Mutating an antibody Fv against a Marinobacterium mobile element protein

Target, the mobile element protein from Marinobacterium: MAKYYLDLEPKSDVGNQIHDSQCSQMPAKSALRYIGSYSNPEAARYDVKMYHDQVSYCPDCIKQ

Starting Fv, with heavy (H:) and light (L:) chains each numbered sequentially: VH: QVQLVQSGAEVKKPGASVKVSCKASGYTSTDIVISWVRQAPGQGLEWMGWISLKHGYTNYAQKLQGRVTMTTDTSTSTAYMELRSLRSDDTAVYYCARIARRKSRSAYLWGRGTLVTVSS VL: DIQMTQSPSSVSASVGDRVTITCRASQGIKNRLAWYQQKPGKAPKLLIYAASSLQSGVPSRFSGSGSGTDFTLTISSLQPEDFATYYCQQLSFYPTTFGGGTKVEIK

Structure prediction before any mutation:
Amino acid sequence: MAKYYLDLEPKSDVGNQIHDSQCSQMPAKSALRYIGSYSNPEAARYDVKMYHDQVSYCPDCIKQ
Amino acid sequence: QVQLVQSGAEVKKPGASVKVSCKASGYTSTDIVISWVRQAPGQGLEWMGWISLKHGYTNYAQKLQGRVTMTTDTSTSTAYMELRSLRSDDTAVYYCARIARRKSRSAYLWGRGTLVTVSS
Amino acid sequence: DIQMTQSPSSVSASVGDRVTITCRASQGIKNRLAWYQQKPGKAPKLLIYAASSLQSGVPSRFSGSGSGTDFTLTISSLQPEDFATYYCQQLSFYPTTFGGGTKVEIK
């Protein structure tokens, strides 16, 4: 289980980005939402897509 | 269409564990998320977490981390919720529910509930 | 966590009355709000999803309105079978949260 955050500021081409809690490139806290503890980053994206149409991973902390 | 059938009522002593089942039937989709919500007597609704039946992905309420485990059996389309180290304030009706619409306008469709009583 | 404040906590009304229940979110949740009816000893039943969309099989006397932070459930003409507790739920942010409930009692 790992903790994940969502950047609430969507980017026009990739939407909202997911970060792990250890990300060195975290946005400001005012732009972040804690989204929960998940078994893996795919579980986090799976969940967030229930609420947001376009969701991607931070390329720095969640390498796919 | 989709029906959720929960296991029967349980009586437990403090310190024990309980495992509640929720069988999903009547699928029109293979990608079902089962959420667990409990309601103590005379109280409101408390979300516990969810599990995907297809993938086994889990997400737990922060206050239940370490005491709750959710699993699936894909061959029987059944989700399980296990709560360990039971206390008297875990006495509640435990509901399973599924997401009615997975797009941005989700809501829950509920099972009948399973009463779990924890008493010494 | 997003707090969902429901009011009133209870209401006593006569058959035929218009009943209005409100739900306020501590932050904007767009239209990601559901309304449920729960009768004693029964599971919650979905009435309204996406703030204003009526669930299949729910009588048209139930309606929902609002977006952002302020939401309303209206029963246009209260029937004896509407005696229940009503809950709102936000589905916008982790963790999903419920209002404290509104008990509707028929005089």

All structures and binding outcomes here are computed predictions, not measurements.

1. We begin with K to N at position H:103, which has no steady target contact, and Y to W at L:94, which rests on target Y34, I35 and G36. Predicted verdict: a loss. No reliable pose emerges. The larger ring may fit poorly against that strand, but the two mutations cannot be separated.

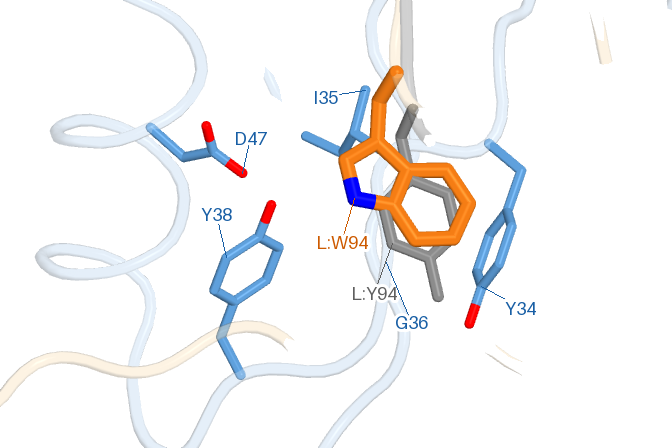
Y to W at L:94 near target Y34, I35 and G36, with the old side chain gray, the new one orange and the target blue. In every panel, a dashed line is a polar contact in that particular model; some don't hold up in repeat predictions, and the text doesn't count them.

2. Next is N to I at H:59, a CDR-H2 residue lying against target Y38. Set against the parent sequence, this variant is predicted to bind far more weakly, and its placement is uncertain. The site may need a polar amide, or lack room for a branched side chain.

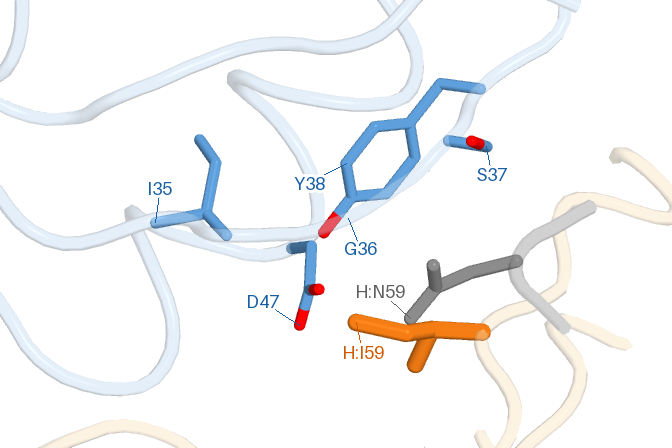
N to I at H:59, with target S37 and Y38.

3. This design pairs I to N at H:99, which grazes target M50, with K to R at L:30, which has no steady contact. The pair seems favorable to predicted binding and becomes the parent sequence. H:N99 makes no lasting contact, and L:R30 sits near the like-charged target R33, so neither explains the gain directly. The pose shifts, however, and H:T58 and H:N59 gain hydrogen bonds to target N40 and the S39 backbone, which may be the benefit.

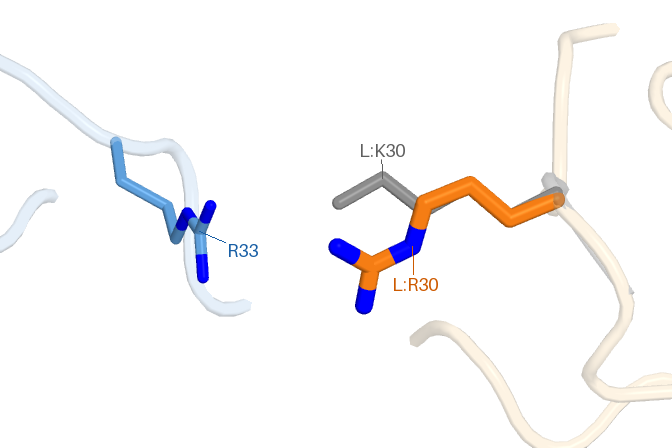
K to R at L:30 beside target R33, with the old binder overlaid on the new pose.

4. The mutation is P to L at L:95, in CDR-L3, where proline only brushes target M1 and S37. The model calls it about neutral for binding, so the parent stays. Leucine packs against target Y34 and I35, but the pose moves and both newly gained hydrogen bonds disappear. The effects plausibly cancel.

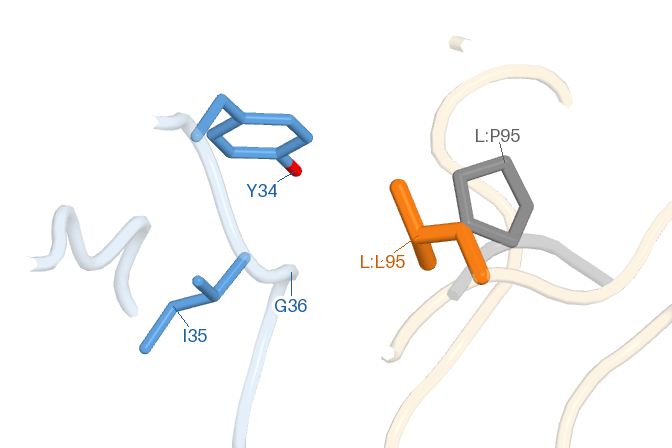
P to L at L:95 near target Y34 and I35, with the old binder overlaid on the new pose.

5. Here we have D to S at H:31, H to Q at H:55, S to V at H:104 and R to M at L:30. H:D31 hydrogen-bonds to target Y46, H:H55 packs against it, H:S104 grazes target M50 and Y51, and L:R30 is near target R33. The computed verdict is a loss. H:Q55 and H:V104 both pack on Y46, but H:S31 hardly reaches it and L:M30 has no stable contact. The missing aspartate hydrogen bond is one possible cost.

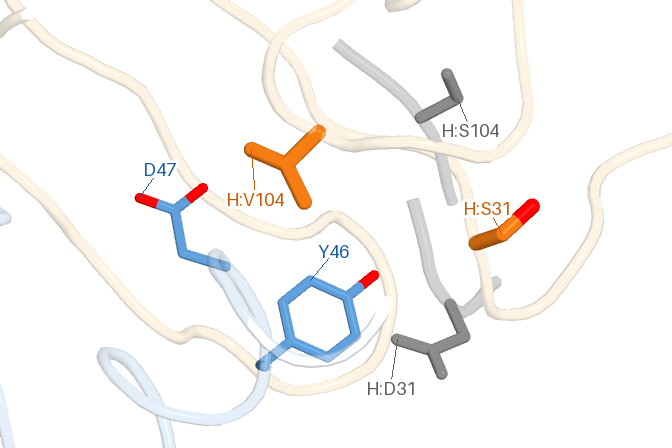
S to V at H:104 and D to S at H:31 near target Y46 and D47, with the old binder overlaid on the new pose.

6. This design combines S to R at H:52, which packs on target Y46, with F to N at L:93, Y to F at L:94 and P to L at L:95. L:F93 contacts target Y34 and G36, L:Y94 packs on Y38 and pairs backbones with S37, and L:P95 skims M1 and S37. The variant is a much weaker predicted binder than the parent, with no trustworthy pose. The leucine was tolerated alone, so suspicion falls on the other three mutations or the combination.

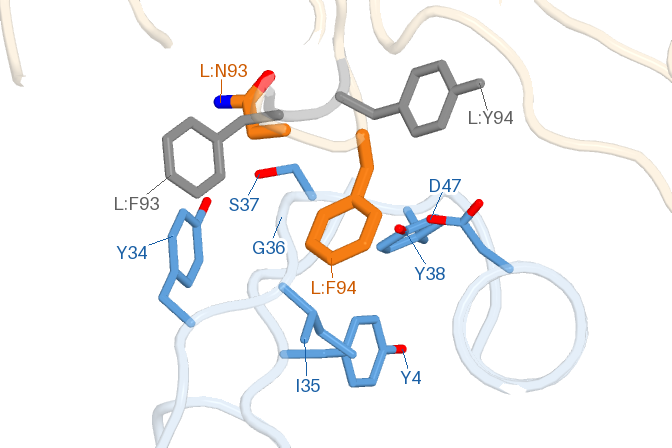
Y to F at L:94 and F to N at L:93 near target Y34 through Y38, with the variant overlaid on the earlier pose.

7. Now take F to V at L:93 alone, replacing the ring that lies on target Y34 and G36. It appears strongly favorable to modelled binding and is carried forward. Valine packs on Y34 and I35, while H:V33, H:R105 and L:R30 gain packing on target M50, Y51 and R33, respectively. A compact hydrophobic side chain probably lets the whole Fv settle closer.

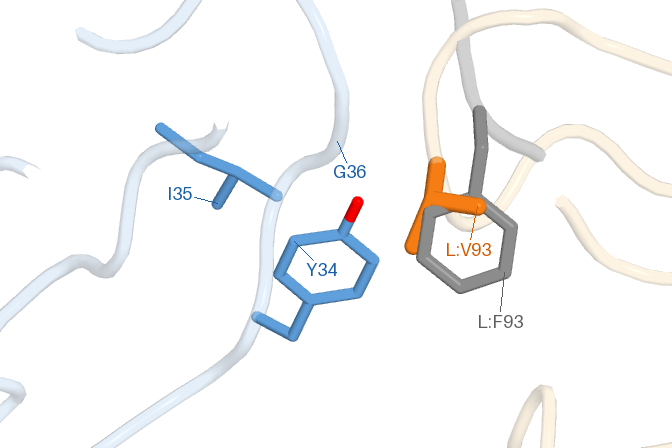
F to V at L:93, against target Y34, I35 and G36.

8. The mutations are I to V at H:32, which just brushes target Y46, and S to M at H:52, which packs on it. Together they are predicted to destabilize binding. H:V32 makes no steady contact. H:M52 reaches target Y46 and D47, but H:D31, H:V33 and H:W50 all lose their hold on Y46. The longer side chain may crowd its neighbors off that ring.

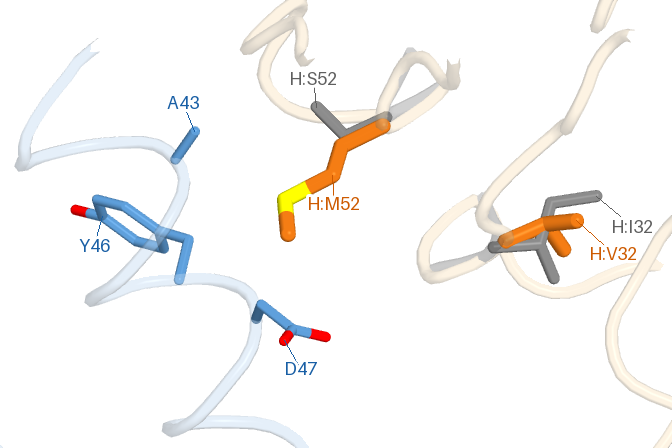
S to M at H:52 and I to V at H:32, with target A43, Y46 and D47.

9. Next come N to H at H:59 and R to D at L:30. The asparagine packs on target Y38 and hydrogen-bonds to S39, including its backbone, while the arginine lies against target R33. Predicted verdict: a large loss. Histidine bonds to the S37 backbone instead, and the backbone bonds from H:Y60 to S39 and L:Y94 to target I35 vanish. L:D30 makes no steady contact, so offering R33 an opposite charge yields no salt bridge.

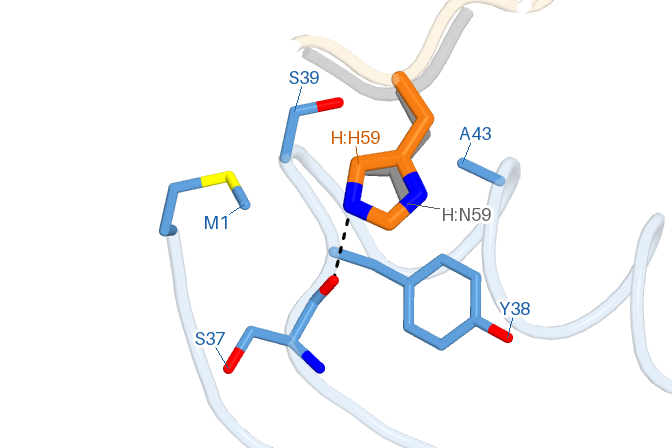
N to H at H:59, with target S37, Y38 and S39.

10. This design makes Y to I at H:57, T to I at H:58, R to N at H:105 and S to T at H:106. H:Y57 packs on target E42 and Y46, and the H:T58 backbone bonds to N40. H:R105 forms a salt bridge with target D47 and packs and bonds with Y51, while H:S106 has no steady contact. The variant is a stronger predicted binder and becomes the parent sequence. H:I57 adds target A43, H:I58 keeps the backbone bond, and H:T106 stays clear. H:N105 gives up the salt bridge but packs on M50 and retains its backbone bond to Y51, which L:R32 now also engages. A closer fit along the helix may explain the gain, though no mutation is isolated.

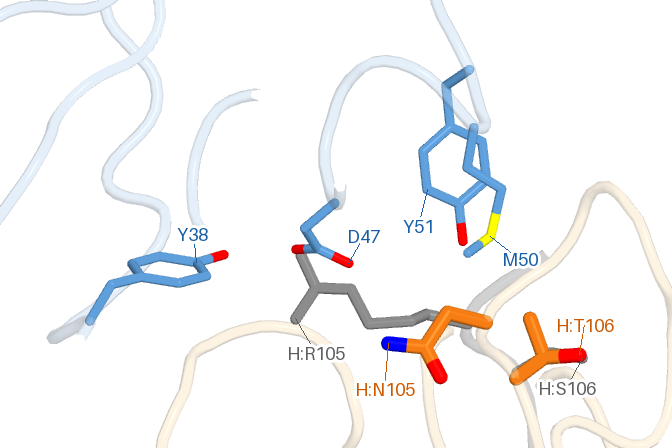
R to N at H:105 and S to T at H:106, with target D47, M50 and Y51.

11. Here the mutations are H to S at H:55, N to R at H:105, T to A at H:106 and V to S at L:93. H:H55 contacts target Y46, H:N105 contacts M50 and Y51, L:V93 contacts Y34, and H:T106 has no steady partner. The set looks highly unfavorable to predicted binding. The D47 salt bridge returns and H:A106 stays clear, but both serines largely lose contact, and L:R32 drops its bond to Y51. The charge pair apparently cannot offset those losses.

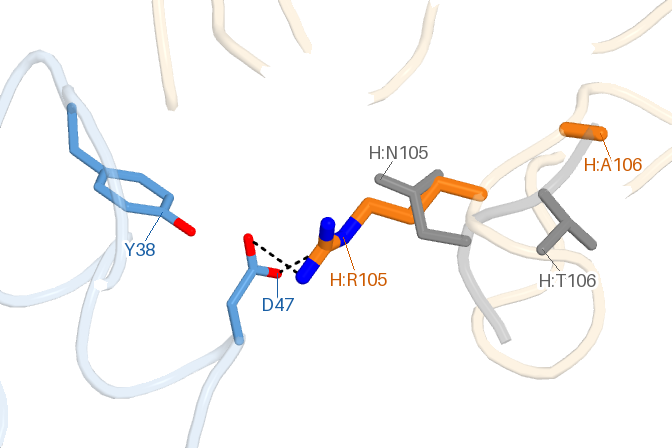
N to R at H:105 and T to A at H:106 near target Y38 and D47, with the old binder overlaid on the new pose.

12. This design has R to L at H:102 and K to T at H:103, both grazing target M50, plus R to Y at L:30, beside target R33, and Y to A at L:94. L:Y94 pairs backbones with target I35 and S37 and packs on Y38 and D47. The model finds this severely destabilizing for binding and gives no dependable pose. Removing the tyrosine ring is a plausible cause, among several.

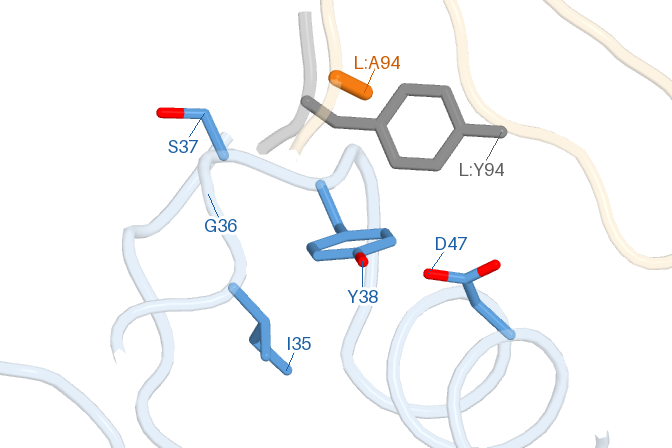
Y to A at L:94 near target I35, S37, Y38 and D47, with the variant overlaid on the earlier pose.

13. Consider N to V at H:59, which bonds to target S39 and packs on Y38 and A43, with S to V at H:104, which skims M50 and Y51. The computed verdict is a large loss, without a credible pose. Valine cannot reproduce the amide's hydrogen bonds, which fits the isoleucine result.

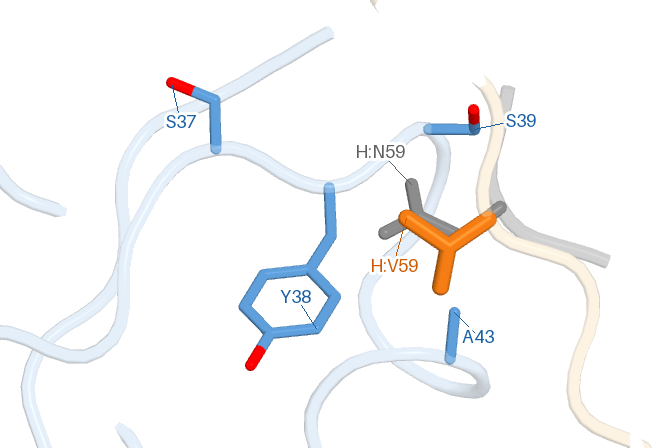
N to V at H:59 near target Y38, S39 and A43, with the variant overlaid on the earlier pose.

14. The mutations are D to Y at H:31, I to M at H:57, N to M at H:59 and S to F at H:104. The old residues respectively bond to target Y46, pack on E42, A43 and Y46, bond to S39, and graze M50 and Y51. This variant is expected to bind far more weakly than the parent, and its pose is unresolved. Losing two polar anchors while adding bulk could account for that.

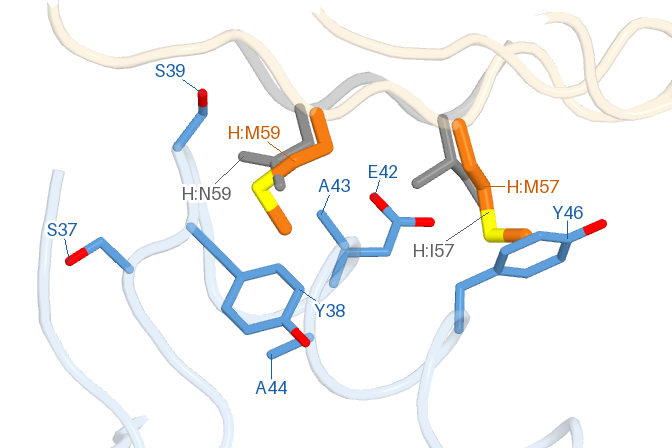
N to M at H:59 and I to M at H:57 near target S39, E42, A43 and Y46, with the variant overlaid on the earlier pose.

15. Now comes H to Y at H:55, whose ring lies against target Y46. It seems largely inconsequential for predicted binding, so the parent stays. Tyrosine keeps the contact, H:V33 regains Y46, and H:N59 loses target A43. Either ring apparently serves here.

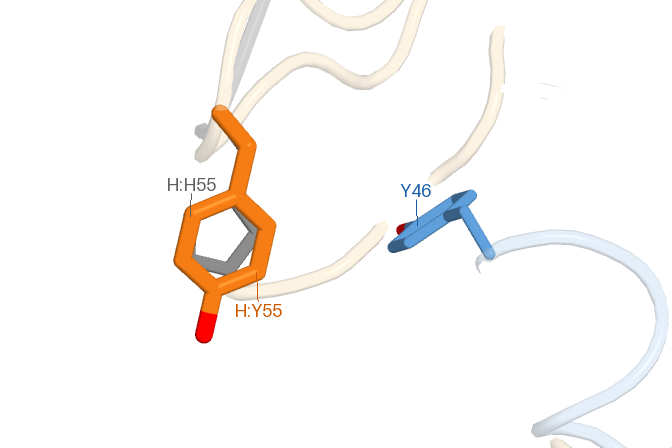
H to Y at H:55, beside target Y46.

16. This design restores two starting residues through I to Y at H:57, which packs on target E42, A43 and Y46, and R to K at L:30, which rests on target R33. The prediction is destabilizing for binding. Tyrosine misses A43, lysine scarcely reaches R33, and H:H55 loses Y46. Isoleucine and arginine probably pack better, though their contributions remain entangled.

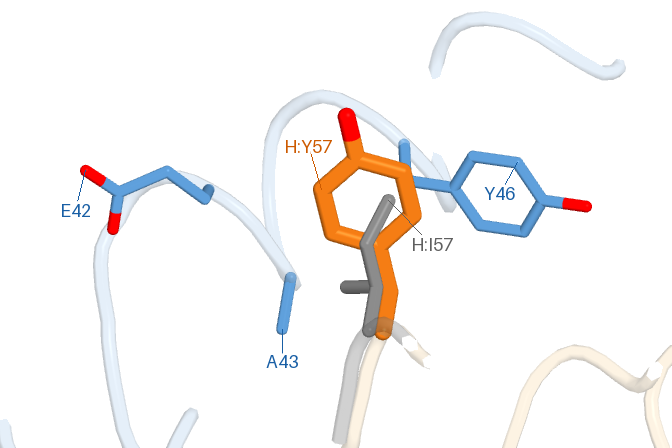
I to Y at H:57, with target E42, A43 and Y46.

The best overall is design 10, which includes the mutations from designs 3 and 7. It has a confidently modelled interface and is predicted to bind far better than the start.

Final sequence: VH: QVQLVQSGAEVKKPGASVKVSCKASGYTSTDIVISWVRQAPGQGLEWMGWISLKHGIINYAQKLQGRVTMTTDTSTSTAYMELRSLRSDDTAVYYCARNARRKSNTAYLWGRGTLVTVSS VL: DIQMTQSPSSVSASVGDRVTITCRASQGIRNRLAWYQQKPGKAPKLLIYAASSLQSGVPSRFSGSGSGTDFTLTISSLQPEDFATYYCQQLSVYPTTFGGGTKVEIK

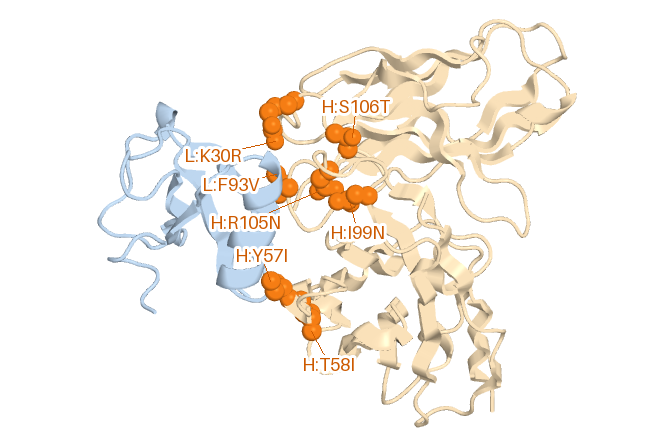
The final complex, with the target pale blue, the binder pale orange and side chains that differ from the start as orange spheres.

Along the target's strand, the predictions favor a compact hydrophobic residue at L:93 against Y34, the clearest single gain. They also favor keeping L:Y94, which pairs backbones with I35 and S37 and covers Y38 and D47, although its replacements all came with other mutations. At the target's S39 loop, keep asparagine at H:59, since every design that replaces it fares far worse.

On the helix, target Y46 is the hub. The favored surroundings are a hydrogen-bonding H:D31, H:W50, a small H:S52, a ring at H:55 and an aliphatic H:I57. H:N105 and L:R32 hold the M50 and Y51 end. Most of these preferences rest on combined mutations or contacts alone.

The predictions argue against adding bulk at H:52, stripping the hydrophobic side chain from L:93 or choosing by charge alone. The best design keeps L:R30 against target R33 and does without a salt bridge to D47.